# Side-chain swaps in a nanobody against a phospholipid-binding protein

The target is a phospholipid-binding protein from Neocallimastigaceae.

Target sequence: MFTVTSKSFTNKGPLDIKYSNFGEDVNPELTWTNVPEGTKSFCIINDDPDCPIGTWVHWLVKNIPANVNSVPENSVPGEEVTTSWGVKGYKGPRPPSGTHRYFFKVYALKTETMKANNVDDFYKEAEANKIAVAEIYGTFSKPK

Starting nanobody, numbered sequentially along the chain: EVQLVESGGGLVQAGGSLRLSCVASGIGRLSWALAWYRQPPGNERDWVATIYRGKTRYADSVKGRFTVSRDNAKNTLYLQMNSLEPEDTATYYCWDHINDIWGQGTLVTVSS

Predicted starting complex, target first:
Amino acid sequence: MFTVTSKSFTNKGPLDIKYSNFGEDVNPELTWTNVPEGTKSFCIINDDPDCPIGTWVHWLVKNIPANVNSVPENSVPGEEVTTSWGVKGYKGPRPPSGTHRYFFKVYALKTETMKANNVDDFYKEAEANKIAVAEIYGTFSKPK
Amino acid sequence: EVQLVESGGGLVQAGGSLRLSCVASGIGRLSWALAWYRQPPGNERDWVATIYRGKTRYADSVKGRFTVSRDNAKNTLYLQMNSLEPEDTATYYCWDHINDIWGQGTLVTVSS
Repeated sequence: MFTVTSKSFTNKGPLDIKYSNFGEDVNPELTWTNVPEGTKSFCIINDDPDCPIGTWVHWLVKNIPANVNSVPENSVPGEEVTTSWGVKGYKGPRPPSGTHRYFFKVYALKTETMKANNVDDFYKEAEANKIAVAEIYGTFSKPK
Repeated sequence: EVQLVESGGGLVQAGGSLRLSCVASGIGRLSWALAWYRQPPGNERDWVATIYRGKTRYADSVKGRFTVSRDNAKNTLYLQMNSLEPEDTATYYCWDHINDIWGQGTLVTVSS
């Protein structure tokens, strides 16, 4: 089964302040395994479905080469796309209240490249071209 | 330096209406992702309503009674509160999600 893990946090466990907007504001490490046959590229979506405005997108990366199976902390494995924050690049958790889940989704895609340049097109294109999706999430609450 | 300033709070009888305003001071402008929160006495701050690029969302407790809107020309966020109930008593805050800026709050008291 196509699977993603992290050296930075345990699935469903807390994200360290390092990966949040209150800390160093850097992406955690991700490693994926059991890549499906026919995979031509990957993309990454980091989103928060618990935001009051609806799903808030924190990181979009497209065009990750098929021979790449990990991303180190504070690293960009492909081409970043403008997020819900209105900027390119990872911007970590900053929940206004409560505990939010922050999903890191790795898509194995049947295409070599994606054309999407905004949030809505990114999801549409990723879903249309996926072979499989692996996900992991961490939790975060605003520090006191 | 950007600050958010709420106004329009006050004392109102149950069933009444109030309109809250939130303006950005200085040279700053309100962003495209804005929200209203409220803090009832002795309780945590609760989400009320959000406006994001023209799309609105509401907490279940206020749907059909409250309306969030904005006027870009006046750089102002509004909350129209109708059919107020004593449970709506709280300090109301505006929040600019993009800039992570809170206002100081405006008190709304609803008497029975």

Every structure and outcome here is a computed prediction, with no experiment to confirm it.

## W95→M

The W95→M change seems to hurt predicted binding relative to the starting design, our first incumbent. W95, in the binder's CDR3 loop, rests against target P96, and with methionine the complex is no longer modelled reliably. Proline stacks well on aromatic rings, so the flexible replacement probably lacks the flat face needed here. W95 stays.

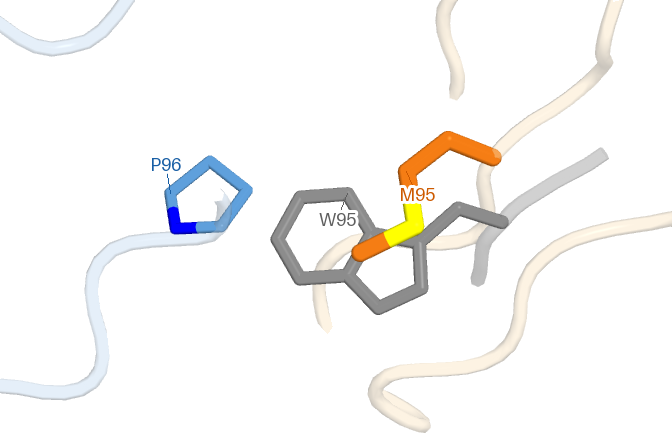
W95→M beside target P96, with the old side chain gray, the new one orange and the target blue. In every panel, a dashed line is a polar contact in that particular model; the description keeps to bonds found in a majority of the models.

## A33→I and Y52→W

Applied to the incumbent, A33→I with Y52→W is predicted to disfavor binding. Binder A33 in CDR1 touches target W56, while binder Y52 in CDR2 lies against target I53 and W56. The variant has no dependable placement and is dropped. Both swaps add bulk, which suggests crowding, but neither can be blamed individually.

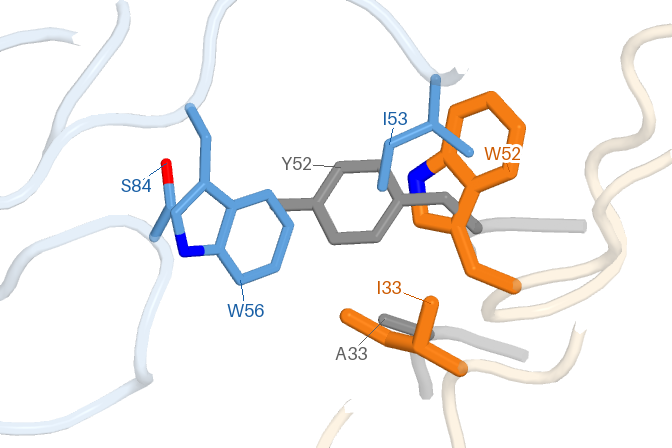
A33→I and Y52→W near target I53, W56 and S84.

## R57→N

The predicted consequence of R57→N is roughly preserved binding. In CDR2, R57 hydrogen-bonds to the backbone of target P52 and leans on target I53 and G54. The shorter asparagine only grazes P52, so those contacts apparently contribute little. With no clear gain, the incumbent stands.

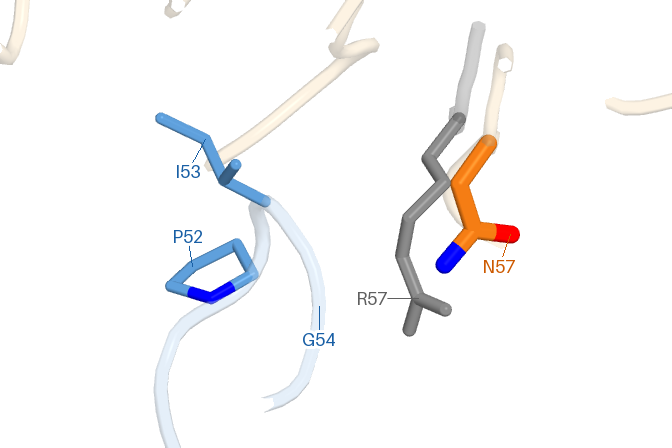
R57→N alongside target P52, I53 and G54.

## R57→K

The R57→K change seems to do next to nothing to predicted binding. Lysine keeps the positive charge but loses the hydrogen bond and merely brushes target P52, I53 and G54. R57 is retained, though both variants suggest that a visible contact can be dispensable.

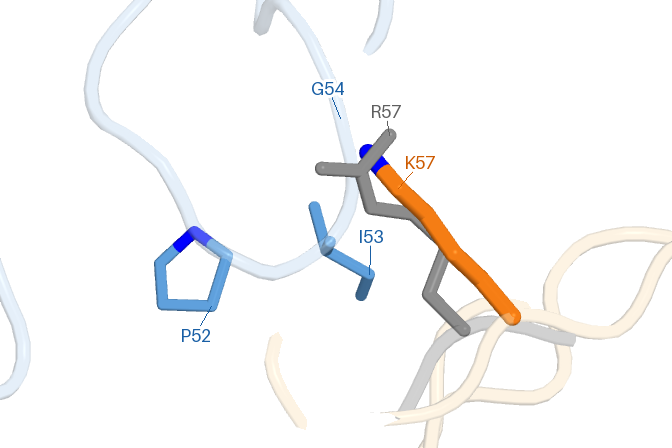
R57→K alongside target P52, I53 and G54.

## I98→T

Applied to the incumbent, I98→T disfavors modelled binding. I98 in CDR3 sits against target W56 and W85, and threonine leaves the binder's position uncertain. A polar hydroxyl is probably a poor substitute for hydrocarbon beside these tryptophans. The swap is discarded.

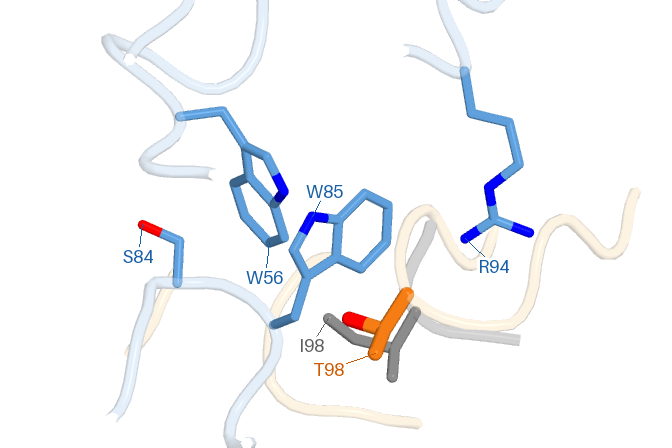
I98→T among target W56, S84, W85 and R94.

## A33→P

The expected consequence of A33→P is weakened binding. The binder's alanine fits against target W56, whereas the proline variant yields no trustworthy complex. Proline restricts the backbone and removes its amide hydrogen, so it may distort a spot suited to a small residue. A33 remains.

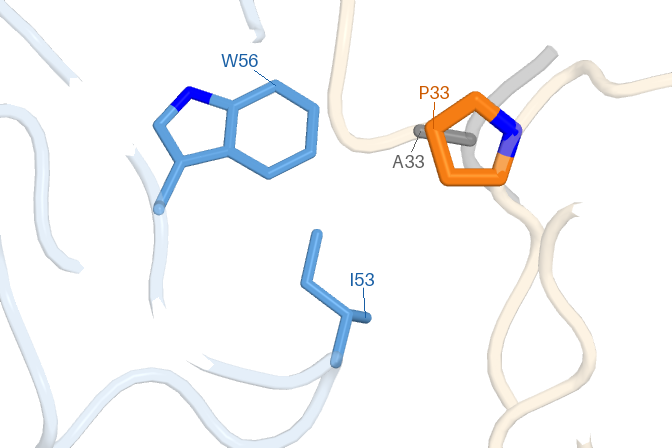
A33→P near target I53 and W56.

## D100→L

The D100→L change seems to help predicted binding greatly. D100 in CDR3 lies against target R94, with no salt bridge modelled despite their opposite charges. Leucine keeps that contact and also reaches target W85. The tryptophan ring and the arginine's hydrocarbon stem plausibly form a surface that prefers a nonpolar partner.

Elsewhere, binder W102 gains contact with target P96, and binder R57 lets go of target I53 and G54. This variant becomes the incumbent.

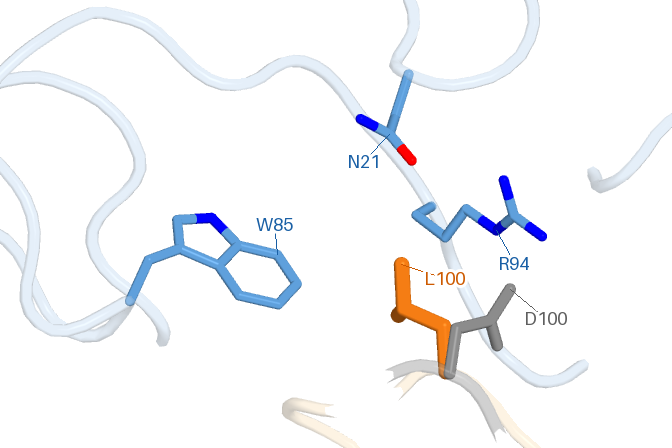
D100→L with target N21, W85 and R94.

## W32→T and H97→I

Applied to the incumbent, W32→T with H97→I strongly disfavors predicted binding. W32 in CDR1 now only skims target S84, W85 and G86, while H97 in CDR3 nestles among target C51, I53, W56 and W85. The variant cannot be placed with confidence and is set aside. Losing the well-surrounded histidine ring is a plausible cause, but the paired swaps cannot establish that.

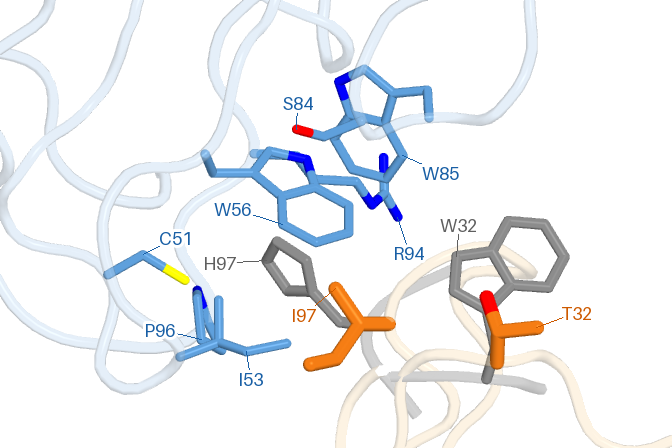
W32→T and H97→I amid target residues including C51, I53, W56 and W85.

## W32→Y and A33→N

The computed consequence of W32→Y with A33→N is greatly weakened binding. In the incumbent, W32 has only glancing contact with target S84 through G86, and A33 meets target W56. No reliable complex emerges, so neither swap is kept. The larger, polar asparagine may fit badly against that ring, although its effect is not isolated.

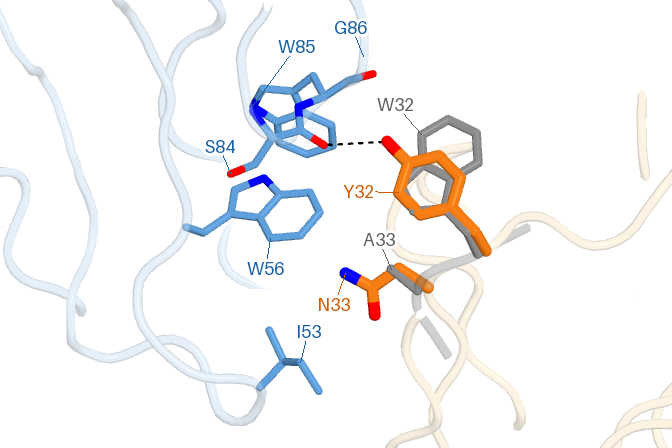
W32→Y and A33→N near target I53, W56, S84, W85 and G86.

## Y52→D

The Y52→D change seems to hurt predicted binding badly. Where the binder's tyrosine presses against target I53 and W56, aspartate hardly reaches them, and binder I98 also loses contact with target W85. A short acidic side chain probably leaves this nonpolar patch uncovered and may repel nearby backbone oxygens. The incumbent is unchanged.

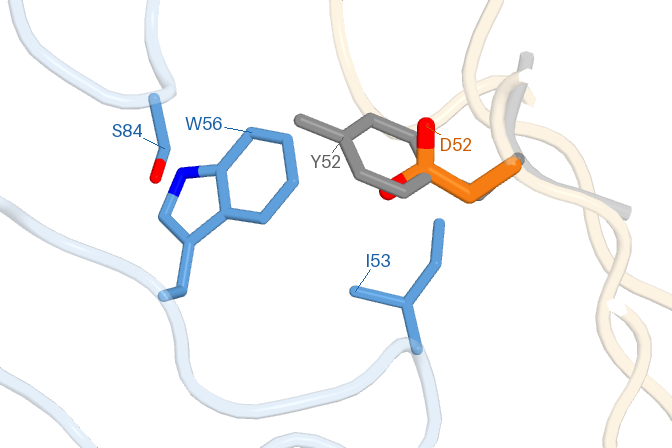
Y52→D beside target I53, W56 and S84.

## Y52→R

Applied to the incumbent, Y52→R strongly favors predicted binding. Arginine preserves the packing against target I53 and W56. It also adds hydrogen bonds to the backbone of target I53, G54 and T55, and to target S84. Its long stem apparently stands in for the tyrosine ring while its tip, rich in hydrogen-bond donors, engages the loop's carbonyls. R52 joins L100 in the new incumbent.

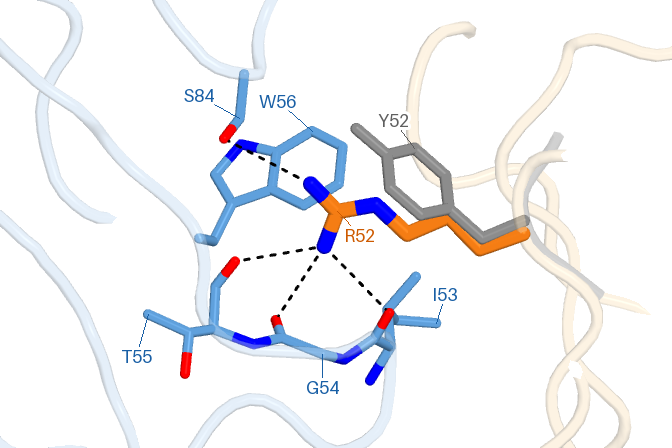
Y52→R with target I53, G54, T55, W56 and S84.

## T50→F and H97→M

For T50→F with H97→M, the predicted consequence is much weaker binding. T50 in CDR2 now hydrogen-bonds to the backbone of target P52 and touches target I53, while binder H97 contacts target I53, W56 and W85. Phenylalanine lacks threonine's hydroxyl, and methionine lacks histidine's ring. Either loss could matter, but the variant's geometry is too uncertain to tell. Both swaps are dropped.

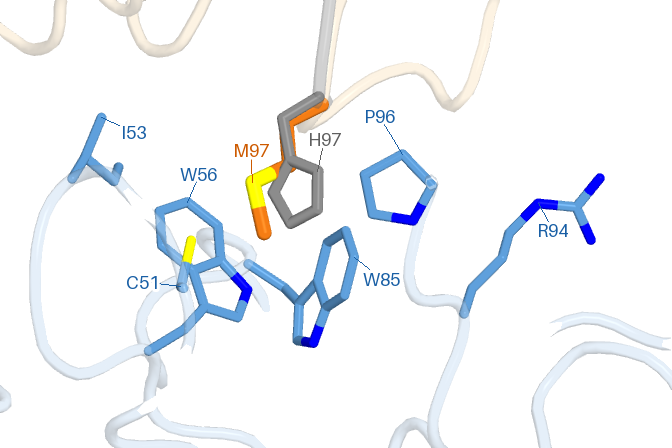
H97→M among target C51, I53, W56, W85, R94 and P96.

## R52→N and H97→F

Together, R52→N and H97→F seem to hurt modelled binding severely. Binder N52 touches only target I53, giving up arginine's hydrogen bonds and its contact with target W56. Binder F97 meets target C51, I53 and P96 but leaves the tryptophans that histidine touches. Binder T50 also loses its backbone hydrogen bond, although binder R57 regains target I53. The incumbent stays.

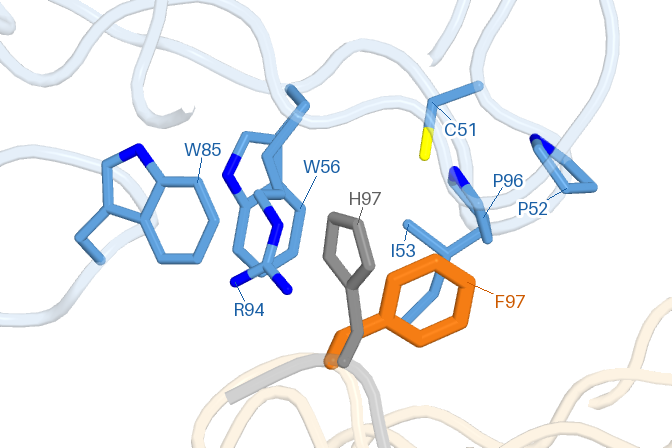
H97→F amid target residues including C51, I53, W56, W85 and P96.

## R52→N

Applied to the incumbent alone, R52→N strongly disfavors predicted binding. Asparagine again retains only the contact with target I53. It can donate hydrogen bonds but is presumably too short to reach arginine's partners. Because this swap suffices for a large loss, the previous variant says little about H97→F itself. R52 is kept.

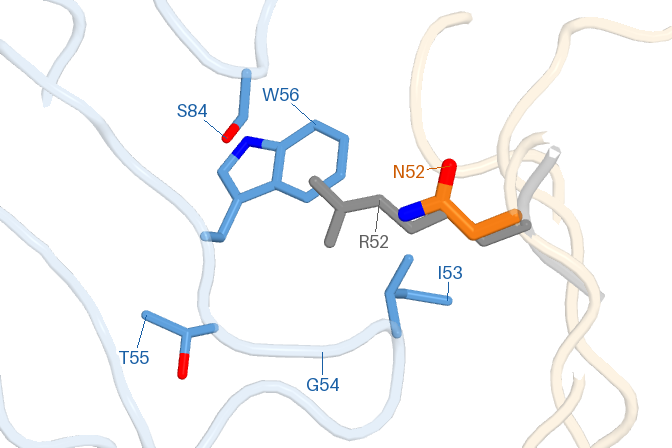
R52→N with target I53, G54, T55, W56 and S84.

## I98→E and L100→M

The expected consequence of I98→E with L100→M is sharply weakened binding. Binder I98 and L100 together cover target W56, W85 and R94, and the variant finds no credible arrangement on the target. Burying glutamate's charge against tryptophans is likely costly, though methionine may share the blame. Neither swap carries forward.

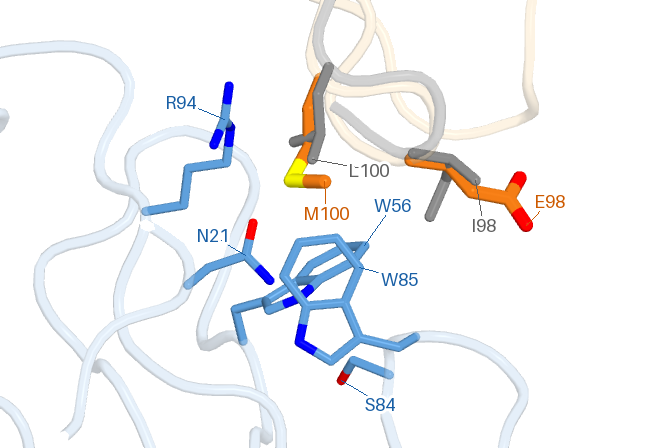
I98→E and L100→M near target N21, W56, S84, W85 and R94.

## L100→A

The L100→A change seems to hurt predicted binding. The binder's alanine still touches target R94 but falls short of target W85, which the original aspartate also misses. This supports the inference that leucine's value lies in reaching that ring. L100 stays.

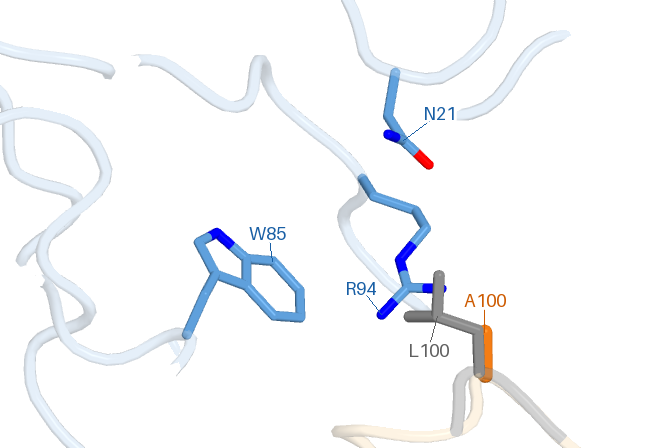
L100→A with target N21, W85 and R94.

## W32→Y and I98→V

Applied to the incumbent, W32→Y with I98→V favors predicted binding. Where binder W32 only brushes target S84 and W85, tyrosine hydrogen-bonds to the backbone of target S84, W85 and G86. Binder V98 keeps target W56 but loses W85, and binder H97 trades target W85 for C51.

The new hydrogen bonds may outweigh the lost packing, but neither swap is tested alone. Tyrosine is evidently acceptable in this setting, which casts suspicion on A33→N in the earlier pairing, although the background differs. Both swaps are kept.

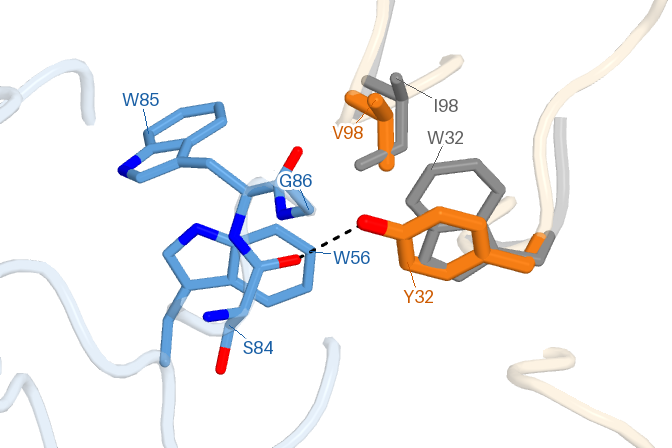
W32→Y and I98→V beside target W56, S84, W85 and G86.

## What this target wants from a binder

The best design overall carries W32→Y, Y52→R, I98→V and D100→L. It is predicted to bind far better than the start, with a confidently modelled interface.

Final sequence: EVQLVESGGGLVQAGGSLRLSCVASGIGRLSYALAWYRQPPGNERDWVATIRRGKTRYADSVKGRFTVSRDNAKNTLYLQMNSLEPEDTATYYCWDHVNLIWGQGTLVTVSS

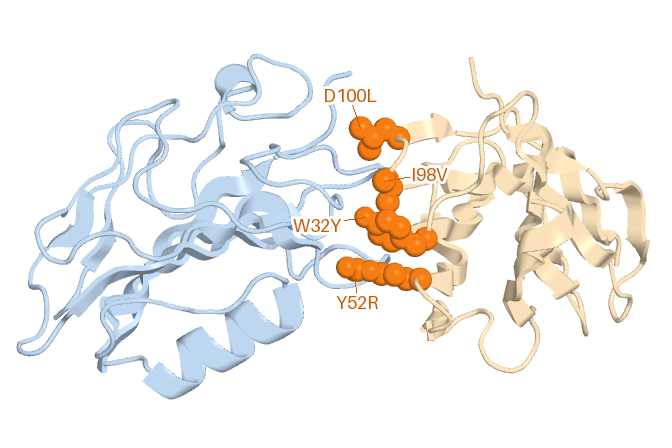
The whole final complex, with the target pale blue, the binder pale orange and side chains that differ from the start as orange spheres.

The predictions favor covering the target's W56, W85 and P96 while hydrogen-bonding to its loop backbones. The clearest preferences are at binder positions 52 and 100: arginine at 52, long enough to combine packing with hydrogen bonds, and nonpolar leucine at 100, spanning target W85 and R94. Tyrosine at binder position 32 and valine at 98 are favored as a pair.

They also favor keeping the binder's aromatic W95 against target P96 and its small A33 against target W56. Binder T50 and H97 look worth retaining, though that evidence comes only from paired swaps. The binder's framework residues Y37, W47 and W102 rest on target prolines but are untested, while its position 57 tolerates asparagine or lysine in the starting design.

In the binder, the predictions argue against short polar or acidic residues at 52, polar or charged ones at 98, and short ones at 100. They also disfavor proline at 33 and, less certainly, added bulk there.